The starting design is an antibody Fv modelled against a YcgL domain-containing protein from Oxalobacteraceae. It sits mainly against a target helix, using heavy-chain CDR-H3 and the light-chain surface around CDR-L1 and CDR-L2.

Target: MKVDVYKRPDSDGLFSYLVVPHQKPMPQEVTNTDWQLHEQDVNFERDGRRHFTLQSEDAYRQIGEKGYAISHLSERAGDGAA

Starting design: VH: EVQLLESGGGLVQPGGSLRLSCAASGFTFSSYAMTWVRQAPGKGLEWVSAISGSGGNTYYADSVKGRFTISRDNSKNTLYLQMNSLRAEDTAVYYCAKISGYTSTIWGQGTMVTVSS VL: QSVLTQPPSASGTPGQSVSISCSGTYSDDDYDFINWYQQVPGTAPKLLIYADDFRPSGVPDRFSGSKSATSAFLAIGGLQSEDDADYYCSTADDNNTTQLFGGGTKLTVL

Predicted starting complex, target first:
Amino acid sequence: MKVDVYKRPDSDGLFSYLVVPHQKPMPQEVTNTDWQLHEQDVNFERDGRRHFTLQSEDAYRQIGEKGYAISHLSERAGDGAA
Amino acid sequence: EVQLLESGGGLVQPGGSLRLSCAASGFTFSSYAMTWVRQAPGKGLEWVSAISGSGGNTYYADSVKGRFTISRDNSKNTLYLQMNSLRAEDTAVYYCAKISGYTSTIWGQGTMVTVSS
Amino acid sequence: QSVLTQPPSASGTPGQSVSISCSGTYSDDDYDFINWYQQVPGTAPKLLIYADDFRPSGVPDRFSGSKSATSAFLAIGGLQSEDDADYYCSTADDNNTTQLFGGGTKLTVL
Repeated sequence: MKVDVYKRPDSDGLFSYLVVPHQKPMPQEVTNTDWQLHEQDVNFERDGRRHFTLQSEDAYRQIGEKGYAISHLSERAGDGAA
Repeated sequence: EVQLLESGGGLVQPGGSLRLSCAASGFTFSSYAMTWVRQAPGKGLEWVSAISGSGGNTYYADSVKGRFTISRDNSKNTLYLQMNSLRAEDTAVYYCAKISGYTSTIWGQGTMVTVSS
Repeated sequence: QSVLTQPPSASGTPGQSVSISCSGTYSDDDYDFINWYQQVPGTAPKLLIYADDFRPSGVPDRFSGSKSATSAFLAIGGLQSEDDADYYCSTADDNNTTQLFGGGTKLTVL
């Protein structure tokens, strides 16, 4: 699907990512103001791979469930060696 | 607990009017789009109308355009459906539902509208 | 407006499996999420499957969804008497605030 991707600084010099369907507003429950537009109008495919630190299957689940997908520390932090 | 409670159904003559209400609790009402879906006796589900969380955007099925008006009062956590120029084919149970993302996640119990001479 | 087509009925015996199809097209450019709802007669619809193949908490794992380019399927394994209900597929028609429902499938568990 076509999406807009936002990022914000996170712990350890990493970024959190927020993925929103293209031209949809920022979700109201995402109250932080330090989200910066990272990429706009990009293809985000459900291909079983990781994009912007998000597993594509889980991102599609989140978008279907709540209208956006957000990266979580557990999704990035696996064993830390990757 | 998320709950939706419809009211305002009843018997009305063709050409009459009726206003349905849907009282919402257990969630931040203004953050979610809402929808009305109806079901004629012994028939399937038919989408009727939807409204954005702010109330700024409204959408209608072709079968009800110009006759029905969806609205919401976010200060009262209440969704409305104003039904005018009612016809026999509008006879149905009317459900309200909370939209989360692309999904109607929670449904009310429904309220029966009967349009009959 | 697009049409989602379901078989009007399906049947099975306890312990068997059944698959209910949902076919149709409604958008050329957008990804179309398929949801499934269960309705026991005289009650409100209940969300069974969302985002093509995900189960909400509390839905038994004998229910599963799948989707191809033009068709979606609800599979019910190990049928139980409580699965005797109507089943609807659904998707968004224009944007994520409008909905299109299939005609429904009456599942009879004999």

Numbering is sequential along each chain, not by an antibody scheme. CDR-H3 hydrogen-bonds to the backbone of target Gly64 and Glu65. Light-chain aromatic rings cover target Met1, Tyr60, Arg61 and their neighbours, while light-chain Asp52 and Asp53 form salt bridges with target Arg46. All structures and binding effects here are computed, not measured.

The first candidate changes heavy-chain Gly101 to Ser and light-chain Asp52 to Arg. Gly101 grazes target Ile63 through Gly67, and Asp52 pairs with target Arg46. The result is predicted to be a poorer binder than the starting design, which remains the running best. No reliable pose emerges, perhaps because a positive side chain now faces Arg46.

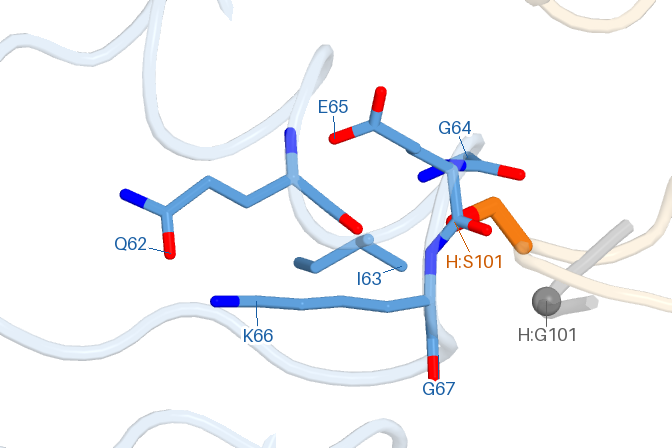
Heavy-chain Gly101 to Ser beside target Gln62 through Gly67, with the old residue gray, the new orange and the target blue. Each close-up shows one of several predicted models, with close polar atoms joined by dashes; some don't hold up in repeat predictions, and the text doesn't count them.

Heavy-chain Thr103 hydrogen-bonds to the target Gly64 backbone, and light-chain Tyr31 rests on target Met1 and Tyr60. If Thr103 changes to Phe and Tyr31 to Glu, the complex is expected to form less readily. Its arrangement is uncertain. Phe lacks the threonine hydroxyl, and charged Glu may suit its largely nonpolar neighbours poorly.

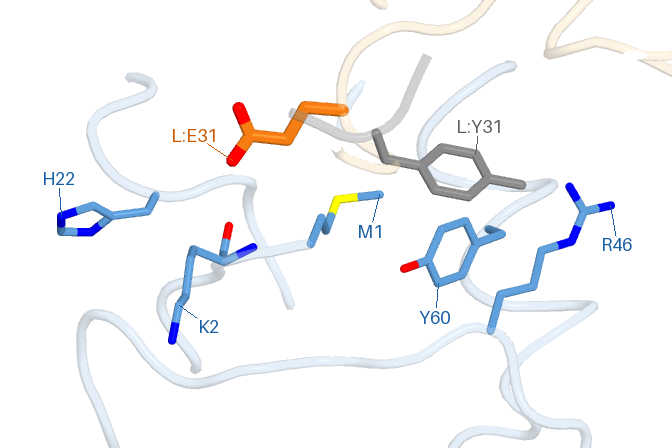
Light-chain Tyr31 to Glu near target Met1 and Tyr60.

The next candidate changes heavy-chain Gly101 to Tyr and Tyr102 to Met. Gly101 skims the end of the helix, while Tyr102 touches target Ile63 and shares a backbone hydrogen bond with Gly64. The pair is a predicted setback, with no dependable pose. A ring may not fit where glycine sits.

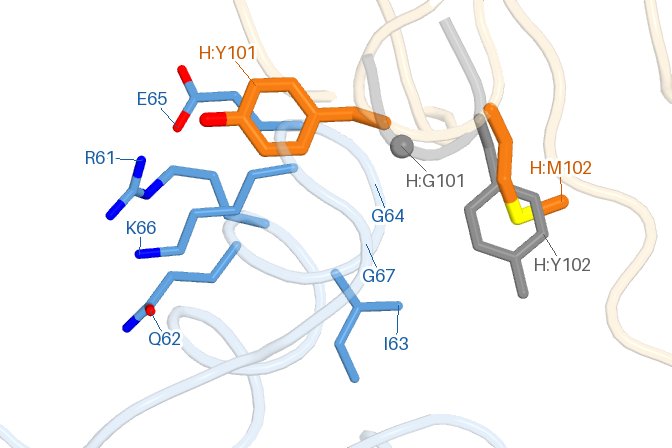
Heavy-chain Gly101 to Tyr and Tyr102 to Met along target Arg61 through Gly67.

Heavy-chain Gly101 to Arg, again at the helix end, comes with light-chain Tyr31 to Val and Tyr50 to Ala. Tyr31 covers target Met1 and Tyr60, and framework Tyr50 lies against target Arg61 and Glu65, hydrogen-bonding to the latter. This is modelled as a poorer binder than the running best. Its placement is unresolved, and either crowding or the loss of aromatic surface could be responsible.

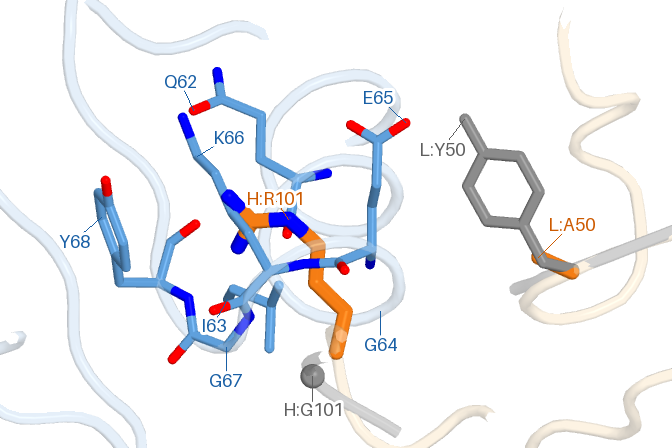
Heavy-chain Gly101 to Arg and light-chain Tyr50 to Ala beside target Gln62 through Tyr68.

Another candidate changes heavy-chain Thr103 to Ile and Ser104 to Ala, with light-chain Tyr31 to Gly. Thr103 bonds to target Gly64, Tyr31 meets target Met1 and Tyr60, and Ser104 has no lasting contact. The complex is predicted to form less readily and has no clear pose. Glycine may loosen CDR-L1 while offering nothing to pack.

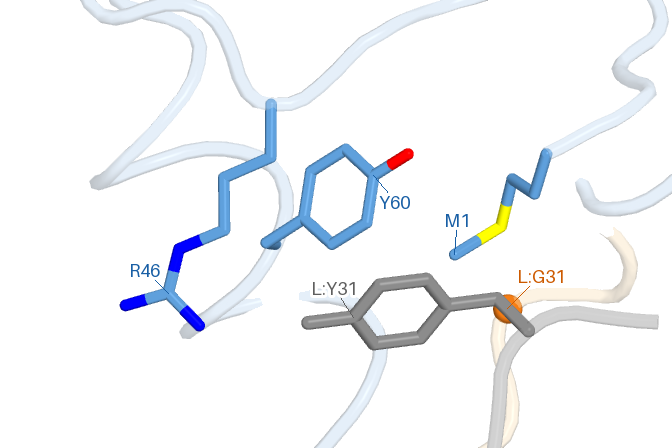
Light-chain Tyr31 to Gly near target Met1 and Tyr60.

Heavy-chain Gly101 to Asn and light-chain Asp53 to Asn alter the light touch on the helix and a salt bridge to target Arg46. Together they are an expected setback, again without a settled pose. Every replacement of Gly101 so far accompanies a loss, suggesting limited room, though the missing charge could matter as much here.

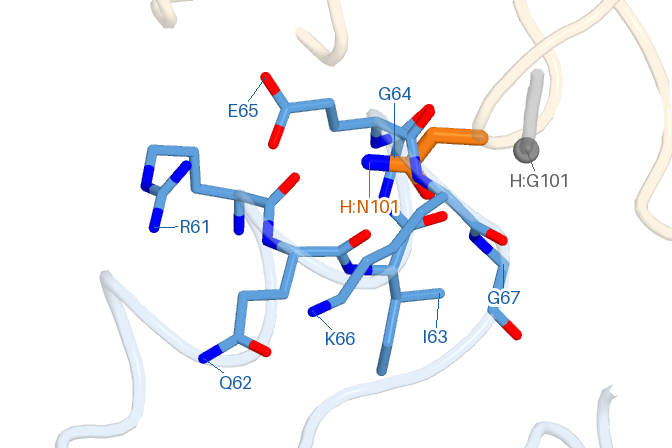
Heavy-chain Gly101 to Asn along target Arg61 through Gly67.

Next come heavy-chain Thr103 to Met and light-chain Asp94 to Pro. Thr103 bonds to the target Gly64 backbone, while Asp94, in CDR-L3, makes no consistent contact. This candidate is predicted to be a much better binder and becomes the running best. Met103 lies against target Glu65, and Pro94 against target Met1 and Pro21. New nonpolar packing plausibly outweighs the lost hydrogen bond, but neither change can be credited alone.

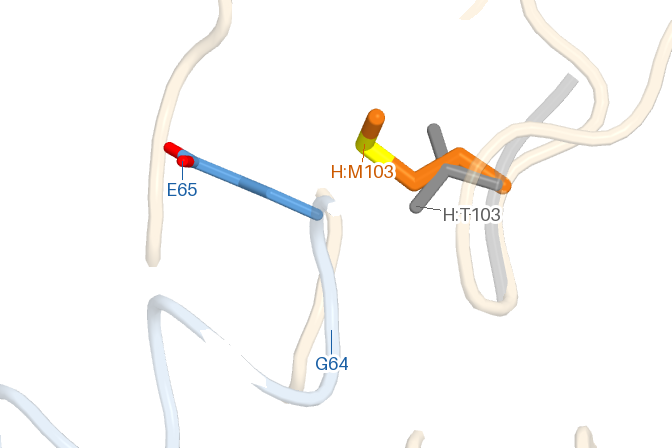
Heavy-chain Thr103 to Met beside target Gly64 and Glu65.

Light-chain Ala51 and Asp52 hold target Arg46 through a backbone hydrogen bond and a salt bridge, respectively. If Ala51 changes to Asp and Asp52 to Asn, the complex is expected to form far less readily. No trustworthy pose results. Moving the charge along the loop may put it in a space better suited to a methyl group.

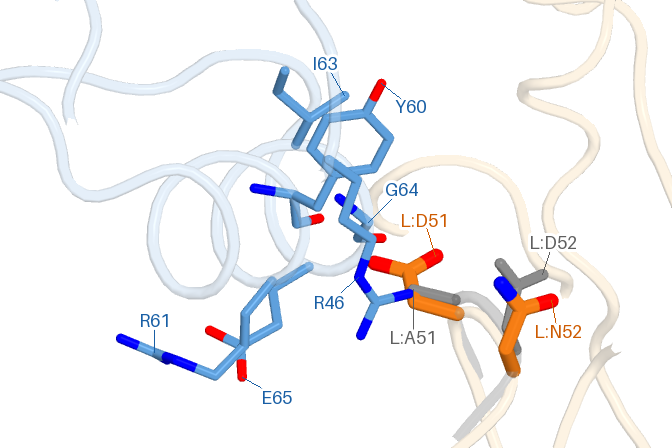
Light-chain Ala51 to Asp and Asp52 to Asn near target Arg46 and Tyr60.

In the light chain, Tyr31 to Ile, Tyr50 to Val and Asp52 to Trp replace the partners of target Met1 and Tyr60, of Arg61 and Glu65, and of Arg46. The combination is a large predicted setback. The binder adopts a different pose, with Val50 on target Gly64 and neither Ile31 nor Trp52 steadily engaged. The replaced side chains probably help set its orientation.

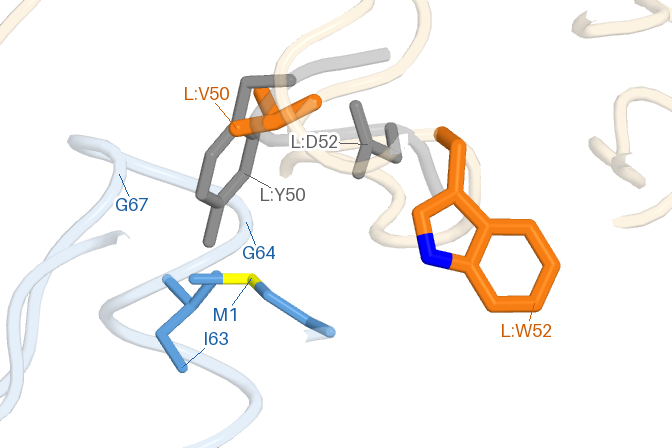
Light-chain Tyr50 to Val and Asp52 to Trp with target Met1, Ile63 and Gly64.

The heavy chain next takes Ser30 to His, Ser100 to Asn and Met103 to Leu. Ser30 has no stable contact, Ser100 hydrogen-bonds to the target Glu65 backbone, and Met103 rests on that residue. The candidate is modelled as a poorer binder than the running best. Leu103 still meets Glu65, but Asn100 only brushes target Glu65 and Lys66, and His30 stays unengaged. The pose shifts, bringing light-chain Asp30 into a salt bridge with target Lys24 and light-chain Ala51 onto target Gly64. These gains apparently cannot offset the hydrogen bonds to the helix lost by heavy-chain Gly101 and Tyr102 and light-chain Tyr50.

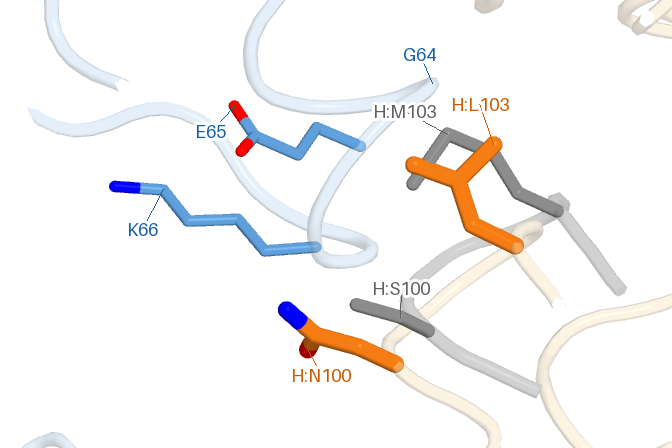
Heavy-chain Ser100 to Asn and Met103 to Leu beside target Gly64 through Lys66.

Heavy-chain Ser100 and light-chain Tyr50 both bond to target Glu65, while light-chain Tyr31 covers target Met1 and Tyr60. If Ser100 changes to Tyr, Tyr31 to Met and Tyr50 to Asn, the complex is predicted to form much less readily. The pose is undetermined, possibly because the hold on Glu65 is disturbed from both chains.

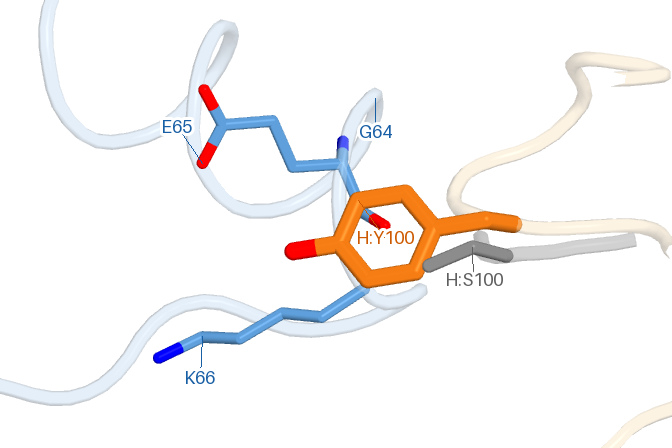
Heavy-chain Ser100 to Tyr beside target Gly64 through Lys66.

Light-chain Tyr31 to Val, Ala92 to Leu and Thr97 to Leu follow. Tyr31 contacts target Met1 and Tyr60, Ala92 has no regular partner, and Thr97 grazes target Lys24. The set is a predicted improvement and is carried forward. Val31 sits on target Met1 and Pro21, while neither leucine makes steady contact. Light-chain Asp29 gains packing and a backbone hydrogen bond with target Lys2, and light-chain Phe54 reaches target Tyr60. The smaller valine may let CDR-L1 settle closer, although it also appears in an earlier losing combination.

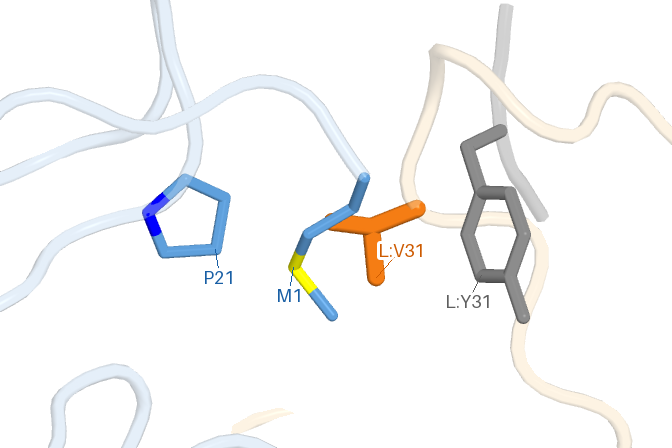
Light-chain Tyr31 to Val beside target Met1 and Pro21.

Heavy-chain Tyr102 to Leu and light-chain Phe33 to Asn replace rings that share target Ile63 and Gly64. Tyr102 also reaches target Gly67, and Phe33 target Met1 and Tyr60. The result is expected to be a far poorer binder, and it cannot be placed reliably. Flat rings probably suit the helix surface left open by Gly64, which has no side chain.

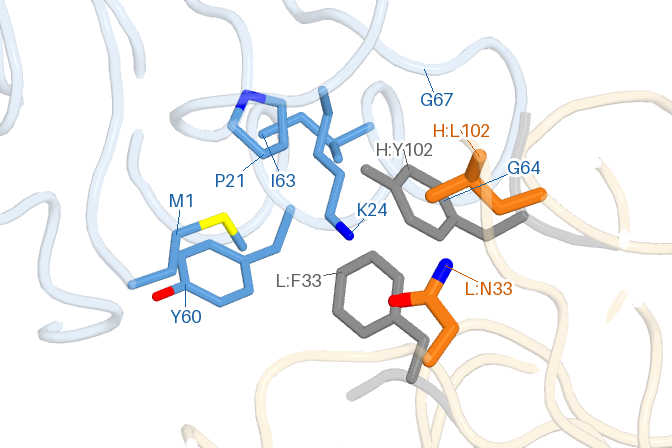
Heavy-chain Tyr102 to Leu and light-chain Phe33 to Asn around target Tyr60, Ile63 and Gly64.

Light-chain Phe54 lies against target Arg46, Tyr60 and Arg61, and light-chain Pro94 now rests on target Lys24 and Pro25. If Phe54 changes to Leu and Pro94 to Ser, the complex is predicted to form far less readily. No convincing pose remains. Leucine cannot stack against arginine as a ring can, and serine may leave CDR-L3 too flexible.

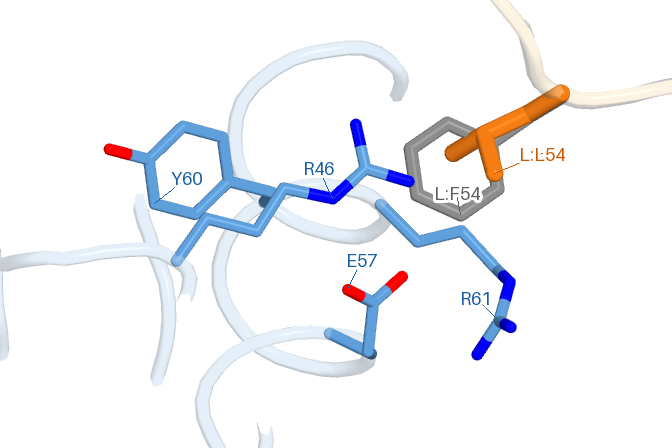
Light-chain Phe54 to Leu among target Arg46, Glu57, Tyr60 and Arg61.

Heavy-chain Tyr102 to Phe alters the ring on target Ile63, Gly64 and Gly67, and light-chain Asp53 to Asn alters the salt-bridge partner of target Arg46. The pair is a major predicted setback. Phe102 keeps the backbone bond and touches target Pro21, Ile63 and Gly64. Asn53 hydrogen-bonds to Arg46 as light-chain Asp52 takes over the salt bridge, and light-chain Asp29 loses its backbone bond to target Lys2. The hydroxyl or the charge may matter, but these modest rearrangements do not fully explain so large a loss.

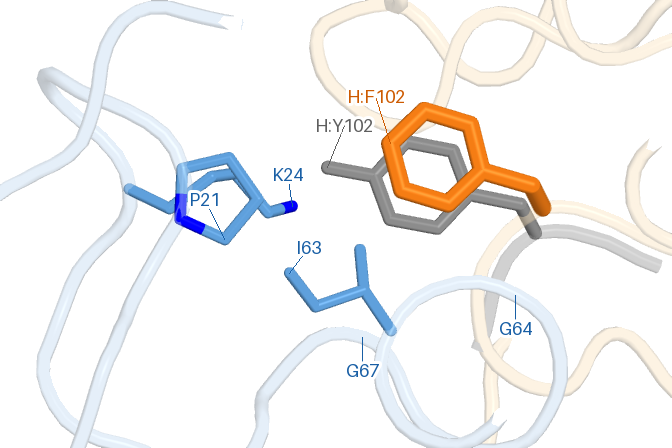
Heavy-chain Tyr102 to Phe near target Pro21, Ile63, Gly64 and Gly67.

Heavy-chain Ser104 to Leu and Thr105 to Ser affect CDR-H3 residues with no sustained target contact. The candidate is predicted to be a better binder and becomes the running best. Neither new residue engages the target, so contacts do not explain the gain, though an effect on loop shape is possible.

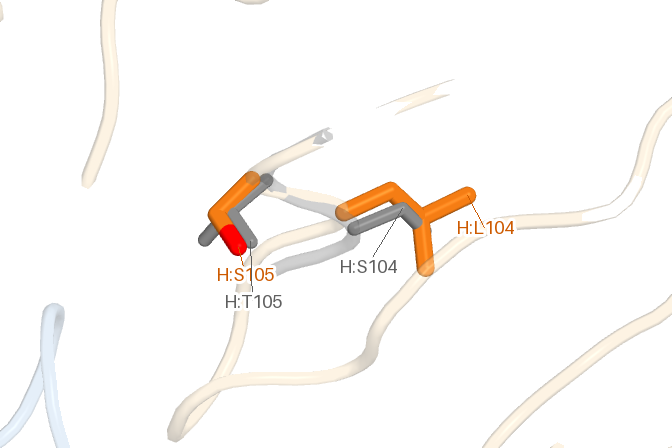
Heavy-chain Ser104 to Leu and Thr105 to Ser, with no target residue close enough to show.

Light-chain Tyr50 spans target Arg61, Gly64 and Glu65, and light-chain Pro94 meets target Lys24 and Pro25. If Tyr50 changes to Gln and Pro94 to Ile, the complex is expected to form much less readily. Gln50 retains packing and a hydrogen bond only with Glu65, Ile94 touches only Lys24, and light-chain Asn95 loses its bond to the target Gln23 backbone. Keeping the Glu65 bond seems insufficient when the surrounding contact shrinks.

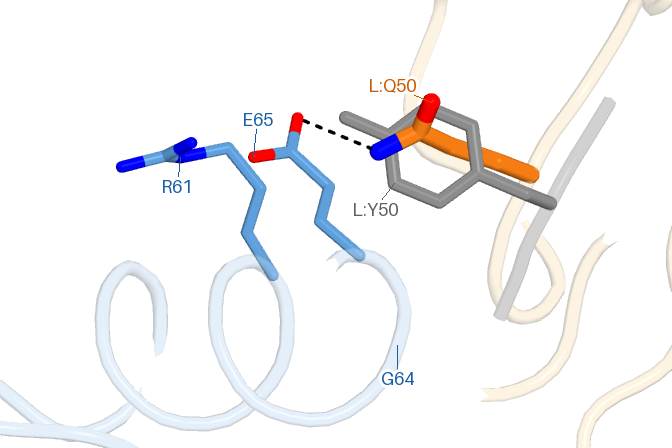
Light-chain Tyr50 to Gln beside target Arg61, Gly64 and Glu65.

Heavy-chain Gly26 to Gln accompanies light-chain Tyr50 to Phe and Asp53 to Glu. Gly26 has no persistent contact, Tyr50 hydrogen-bonds to target Glu65, and Asp53 pairs with target Arg46. This is a large predicted setback, without a well-defined pose. Phe lacks the bonding hydroxyl, and the longer Glu may misplace its charge, although a backbone effect at Gly26 is also possible.

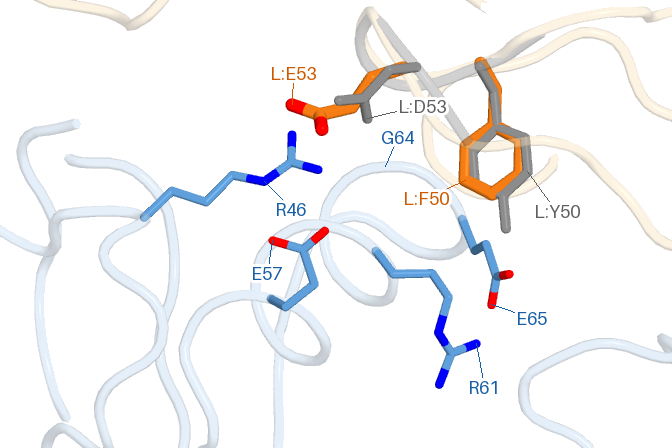
Light-chain Tyr50 to Phe and Asp53 to Glu near target Arg46, Arg61 and Glu65.

The best design overall carries heavy-chain Thr103 to Met, Ser104 to Leu and Thr105 to Ser, with light-chain Tyr31 to Val, Ala92 to Leu, Asp94 to Pro and Thr97 to Leu. It is predicted to bind far better than the starting design, through a confidently modelled interface.

Final design: VH: EVQLLESGGGLVQPGGSLRLSCAASGFTFSSYAMTWVRQAPGKGLEWVSAISGSGGNTYYADSVKGRFTISRDNSKNTLYLQMNSLRAEDTAVYYCAKISGYMLSIWGQGTMVTVSS VL: QSVLTQPPSASGTPGQSVSISCSGTYSDDDVDFINWYQQVPGTAPKLLIYADDFRPSGVPDRFSGSKSATSAFLAIGGLQSEDDADYYCSTLDPNNLTQLFGGGTKLTVL

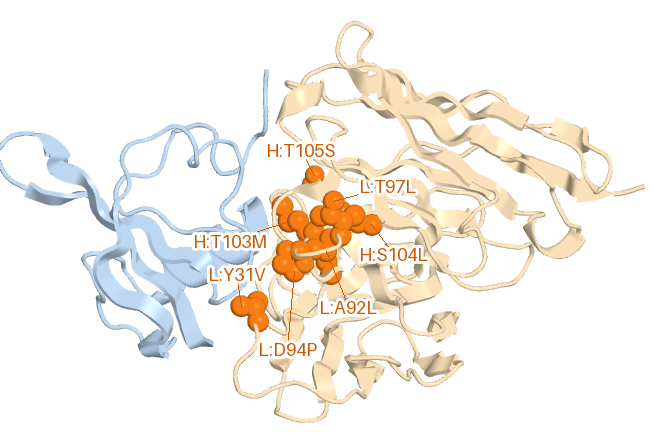
The final complex, with the target pale blue, the binder pale orange and changed side chains as orange spheres.

The predictions favor a binder that grips the backbone of target Gly64 and Glu65 and surrounds it with close packing. In the heavy chain, that means small residues at Ser100 and Gly101, the ring of Tyr102, and nonpolar Met103 against Glu65. In the light chain, it means aromatic Phe33, Tyr50 and Phe54 along the helix, with the Tyr50 hydroxyl available to target Glu65 and the short acidic Asp53 facing target Arg46. Compact nonpolar light-chain Val31 and Pro94 extend the interface to target Met1, Pro21, Lys24 and Pro25, while polar light-chain Asn95 bonds to the target Gln23 backbone.

The predictions disfavor enlarging heavy-chain Ser100 or Gly101, removing the helix-facing rings or their hydroxyls, and altering the light-chain aspartates near target Arg46, even conservatively. Because every candidate combines changes, these preferences are firmer for the interface as a whole than for any single position.